# Stepwise mutation of a minibinder against a Chloroflexota anti-sigma factor antagonist

The starting design is a 67-residue minibinder that lays its second and third helices across a mostly helical face of its target, an anti-sigma factor antagonist from Chloroflexota.

Target sequence: MKIQVSELEHGIRLIVLNGKLDSGGVYAVEMDFLHHCAGERRNILVDMSNVSYVSSIGVPMLVNAARIVTGKGAKMALLNPQKNVMDVLEMVGVTGIIPVYFDLTAARRAF

Starting design: ERERERVRRLFEEFRAALSDPGVTFDDGWDRFYRLVRYVHSSGGSSYEDELELLKMFRQFFEAFRRR

On binder helix 2, Phe25, Asp26, Trp29 and Asp30 gather around target Arg67, while Tyr33, Val36 and His40 extend the interface toward target Pro60 and Ile57. On helix 3, Glu50 hydrogen-bonds to target Ser56, and Leu54, Phe57 and Phe61 cover a nonpolar patch that includes target Val59, Met91, Val92 and Val94.

All structures and binding outcomes here are computational predictions, not measurements. Each step mutates the template, the best binder design so far.

## 1. Asp26→Tyr/Leu53→Ala/Arg58→Trp

The Asp26→Tyr/Leu53→Ala/Arg58→Trp variant is predicted to bind worse than the template and is discarded. The original residues supply a salt bridge to target Arg67, packing against Ser56, and hydrogen bonds to the Glu90 and Met91 backbone. Their loss may matter, but the variant cannot be placed reliably, so its contacts are unknown.

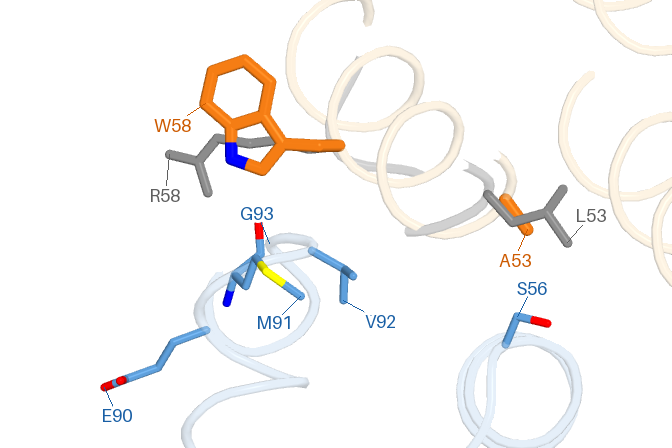
Arg58→Trp and Leu53→Ala, with old side chains gray, new ones orange, and target residues, including Ser56, Glu90 and Met91, blue. Each close-up shows one of several predicted models, with close polar atoms joined by dashes; the text follows the consensus of the predictions, so the two can differ.

## 2. His40→Asp/Phe57→Leu

His40→Asp/Phe57→Leu brings no predicted gain or loss, and the template stands. Asp40 retains the histidine's contacts with target Ser23 and Ile57 but not its hydrogen bond to Ser56. The smaller Leu57 holds target Val59 and Val92 while releasing Ser56 and Pro60, suggesting that the ring is dispensable.

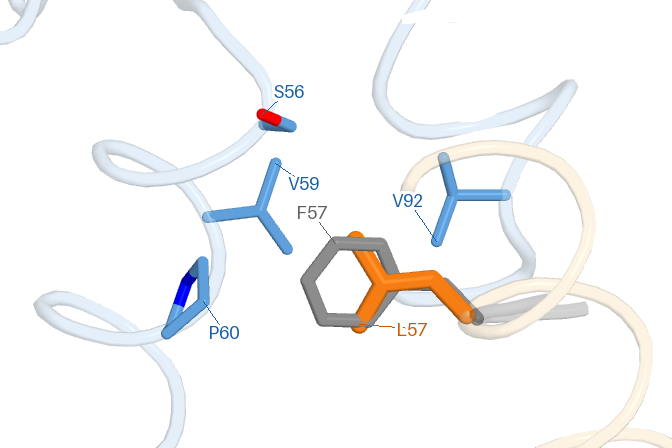
Phe57→Leu with target Ser56, Val59, Pro60 and Val92.

## 3. Asp26→Trp/Leu53→Ala/Leu54→Phe

Asp26→Trp/Leu53→Ala/Leu54→Phe essentially leaves modelled binding as it was, and is not adopted. Trp26 exchanges a salt bridge for packing against target Val63 and Arg67. Ala53 only grazes target Ser56, whereas the larger Phe54 adds target Ser55 and Val88. Gains and losses may cancel.

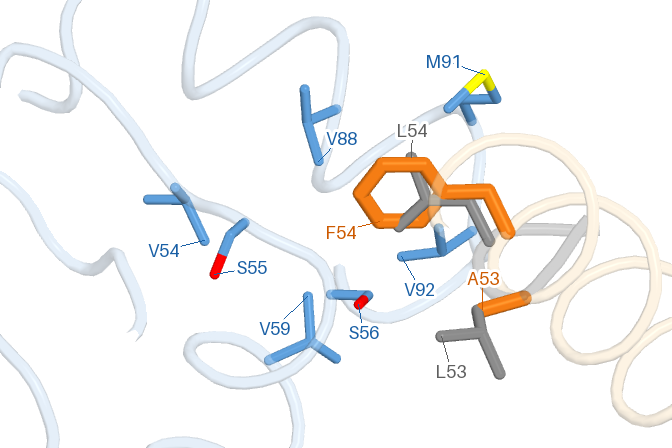
Leu54→Phe and Leu53→Ala with target Ser55, Ser56, Val88, Met91 and Val92.

## 4. Glu50→Asp/Phe57→Leu

The binder receives Glu50→Asp/Phe57→Leu, and the predicted outcome is an improvement, making this the template. The shorter Asp50 keeps the hydrogen bonds to target Ser56, adds one to Tyr53, and fits against Ser55 and Ser56. Leu57 again touches target Val59 and Val92, and binder Phe61 now also reaches Val92. The carboxylate's closer fit to this polar loop is a plausible cause, although Asp50 is not tested alone.

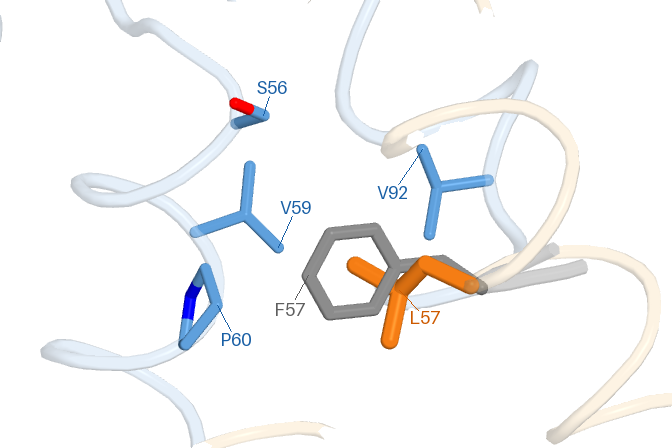
Phe57→Leu beside target Ser56, Val59, Pro60 and Val92.

## 5. Trp29→Asp/Arg37→Lys/Leu53→Thr

Owing to Trp29→Asp/Arg37→Lys/Leu53→Thr, the modelled complex weakens greatly, and the template is retained. In the template, Trp29 spans target Pro60, Val63, Asn64 and Arg67, Arg37 pairs with target Glu30, and Leu53 rests on target Ser56. Replacing a broad indole with a small charged group is probably costly, but the variant has no dependable placement and the three effects cannot be separated.

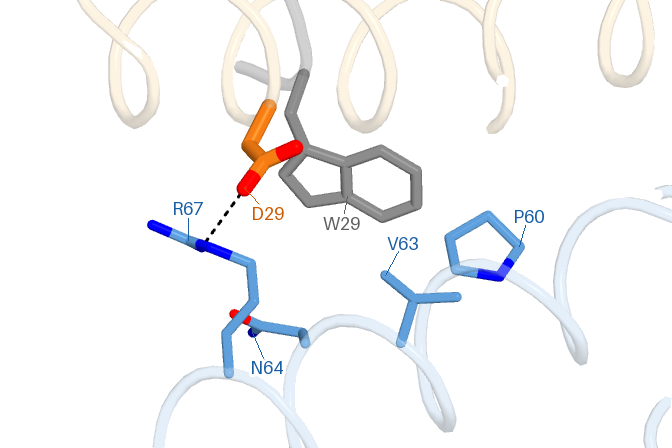
Trp29→Asp with target Pro60, Val63, Asn64 and Arg67.

## 6. Arg58→Ile/Phe61→Glu

Against the template, Arg58→Ile/Phe61→Glu is predicted to bind far more weakly and is rejected. Binder Arg58 lies against target Val92, and binder Phe61 sits among target Val63, Val92, Val94 and Ile97. The new geometry is uncertain, but burying a carboxylate among these hydrocarbon side chains should be unfavorable. Ile58 may also contribute.

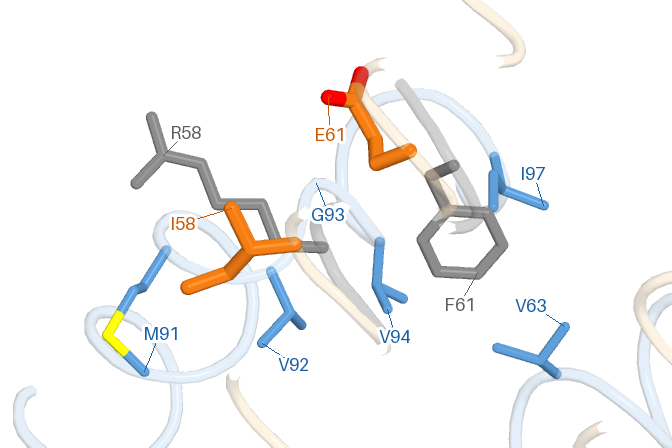
Phe61→Glu and Arg58→Ile with target Val63, Val92, Val94 and Ile97.

## 7. Arg4→Ala

The Arg4→Ala variant is predicted to be about as good a binder as the template, which stays. Neither side chain at this helix 1 position makes lasting contact with the target.

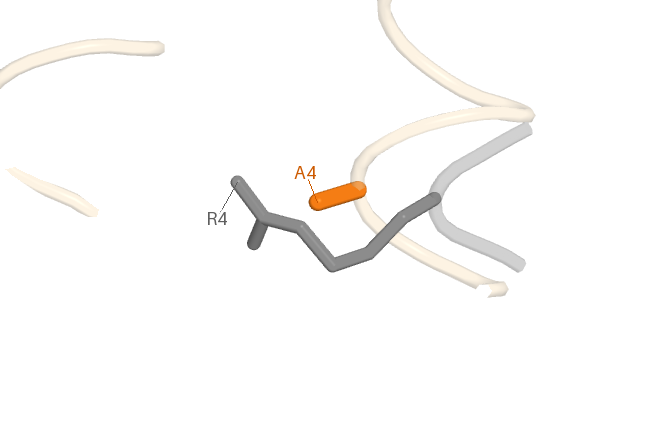
Arg4→Ala, with no target residue near enough to draw.

## 8. Leu57→Gln/Phe61→Ala

Leu57→Gln/Phe61→Ala is dropped, since its computed binding is worse. Glutamine puts a polar amide where leucine meets target Val59 and Val92, and alanine removes the ring that reaches target Val94 and Ile97. No reliable arrangement emerges, so poorer coverage of the nonpolar patch remains an inference.

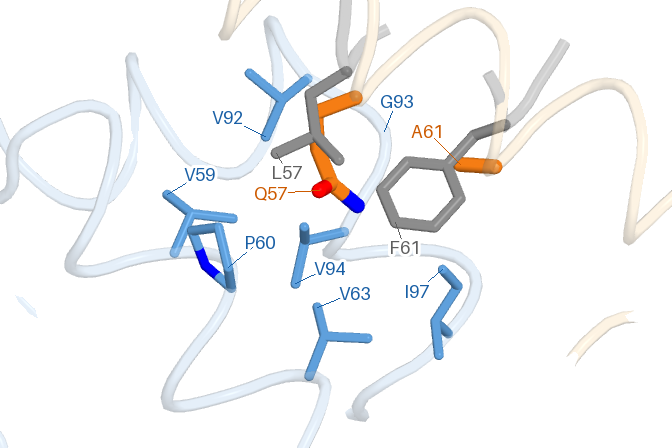
Leu57→Gln and Phe61→Ala with target Val59, Val63, Val92, Val94 and Ile97.

## 9. Tyr33→Val

Tyr33→Val boosts predicted binding and is carried forward. The tyrosine hydrogen-bonds to target Glu30 and leans on Pro60, whereas valine only brushes Pro60 and Asn64. Binder Phe32 gains contact with target Pro60. Removing the bulky ring may let helix 2 settle more comfortably, outweighing the lost hydrogen bond.

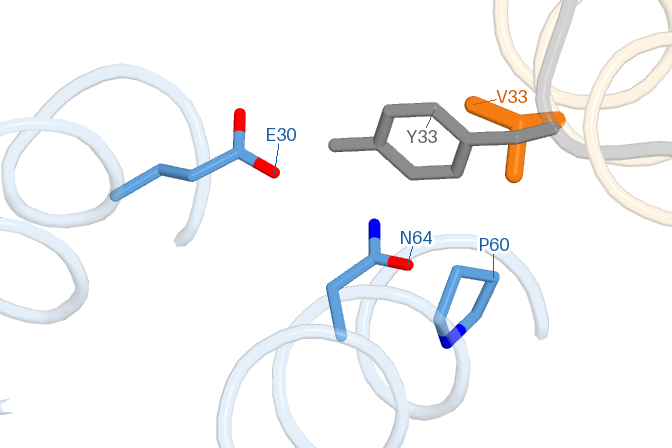
Tyr33→Val with target Glu30, Pro60 and Asn64.

## 10. Glu1→Ser/Ala17→Leu/Gly22→Glu

With Glu1→Ser/Ala17→Leu/Gly22→Glu, the predicted outcome is a large improvement, and the variant becomes the template. Binder positions 1 and 22 lie in loops and 17 in helix 1, and none steadily touches the target before or after. Binder Phe32 loses its contact with target Pro60. The contacts do not explain the gain; an effect on the binder's own fold is possible.

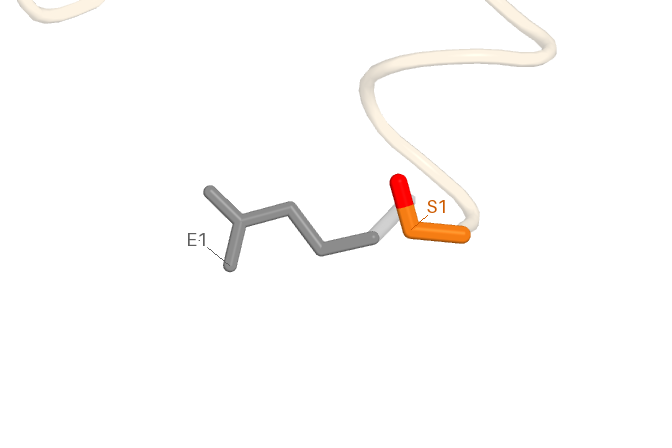
Glu1→Ser, with no target residue close enough to show.

## 11. Arg65→Ala

After Arg65→Ala, the complex is expected to hold much as before, and arginine is kept. This position near the end of helix 3 forms no persistent target contact with either residue.

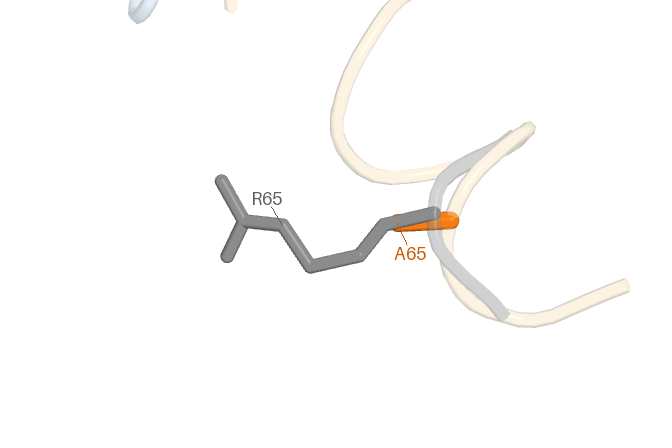
Arg65→Ala, with no target residue within drawing range.

## 12. Arg34→Ala

The Arg34→Ala variant and the template are predicted to bind about equally, so the template stands. Although position 34 belongs to helix 2, neither arginine nor alanine there steadily engages the target.

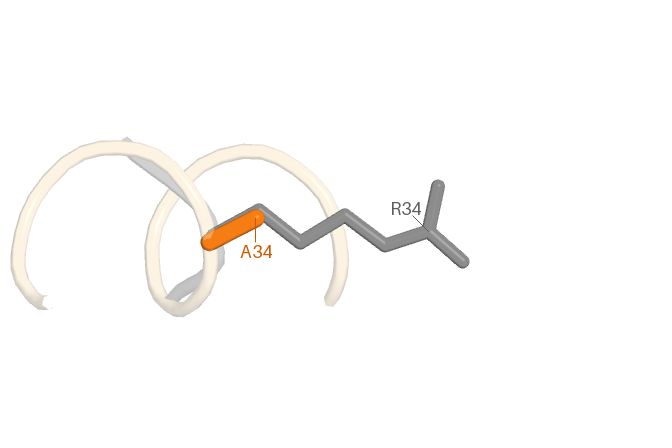
Arg34→Ala, with no target residue near enough to appear.

## 13. Ser19→Glu/Gly28→Ala

The Ser19→Glu/Gly28→Ala variant is modelled as roughly matching the template in binding and is not kept. These positions, in helices 1 and 2, remain off the interface. Binder Phe61 picks up target Val63 without evident benefit.

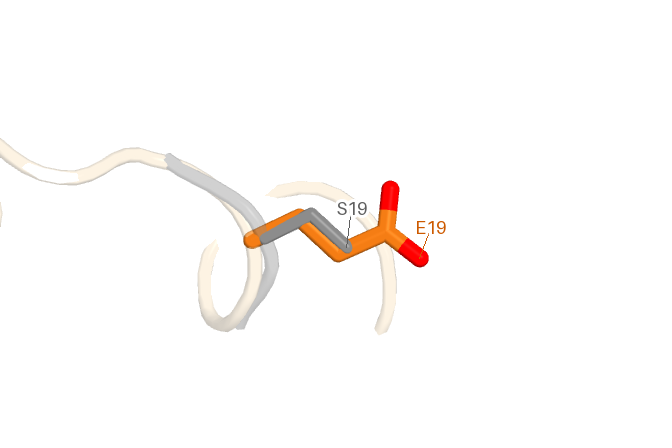
Ser19→Glu, with no target residue close enough to draw.

## 14. Arg37→Tyr/Met56→Ala

Arg37→Tyr/Met56→Ala is set aside, as it is predicted to bind worse. Tyr37 replaces the salt bridge to target Glu30 with a hydrogen bond and adds packing against Ile57, while binder Asp50 loses its bond to target Tyr53. Lost charge pairing may be responsible. Binder position 56 has no steady target contact in either form, but an indirect effect is not excluded.

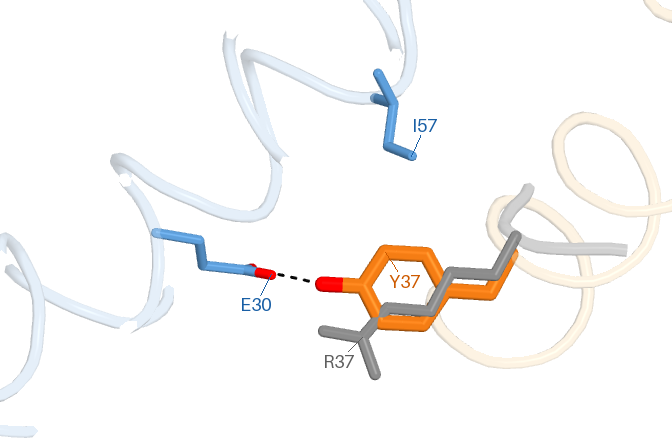
Arg37→Tyr with target Glu30 and Ile57.

## 15. Val33→Ile/Leu57→Ala

Val33→Ile/Leu57→Ala leaves computed binding about where it was, and the template is unchanged. The longer Ile33 meets target Pro60 more fully, while Ala57 gives up target Val59 and scarcely reaches Val92. Binder Phe61 gains target Val63, but Trp29 loses packing against target Asn64 and Arg67, and Asp50 its bond to target Tyr53. These shifts may offset one another.

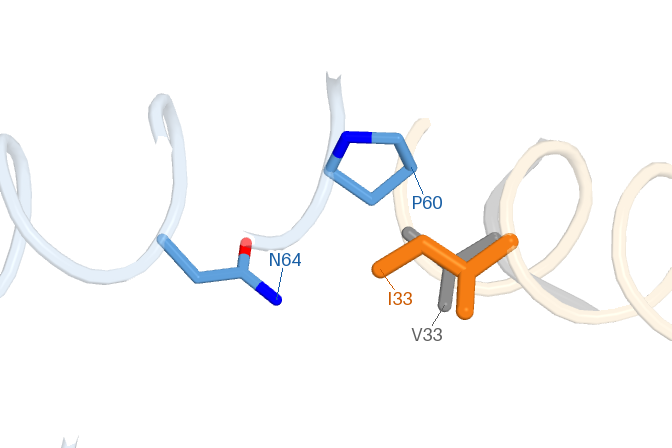
Val33→Ile with target Pro60 and Asn64.

## 16. Trp29→Tyr

The mutation is Trp29→Tyr, and the predicted outcome is a decline, so tryptophan stays. Tyr29 preserves contacts with target Val63, Asn64 and Arg67, but hydrogen-bonds to the Pro60 backbone instead of packing against that residue. Binder Phe25 also loses target Arg67. The larger indole appears to cover this helical surface better.

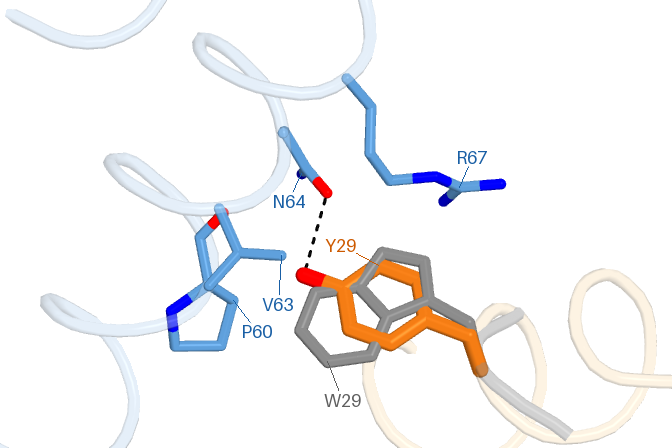
Trp29→Tyr with target Pro60, Val63, Asn64 and Arg67.

## Final design and target preferences

The best design arises in step 10 and carries Glu1→Ser/Ala17→Leu/Gly22→Glu/Tyr33→Val/Glu50→Asp/Phe57→Leu. It is predicted to bind far better than the starting design, with a confidently modelled interface.

Final sequence: SRERERVRRLFEEFRALLSDPEVTFDDGWDRFVRLVRYVHSSGGSSYEDDLELLKMLRQFFEAFRRR

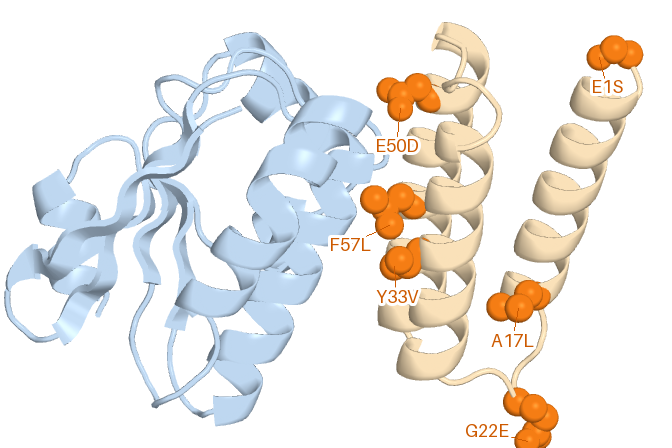
The final complex, with the target pale blue, the binder pale orange, and side chains that differ from the start as orange spheres.

The predictions favor a nonpolar center with polar edges. The clearest preference is tryptophan at binder position 29, against target Pro60, Val63, Asn64 and Arg67. Binder Leu54, Leu57 and Phe61 cover the patch around target Val92, and position 57 accepts nonpolar residues of several sizes in the combinations tried. At position 33, valine is favored over tyrosine.

At the edges, the favored design pairs Asp50 with target Tyr53 and Ser56, and Arg37 with target Glu30, while binder positions 26 and 40 appear more permissive. Ser1, Leu17 and Glu22 are favored as a group, despite lying outside the interface. The predictions argue against shrinking binder Trp29 and, on the evidence of combined mutations only, against a charged or very small residue at 61, a polar one at 57, or loss of the positive charge at 37.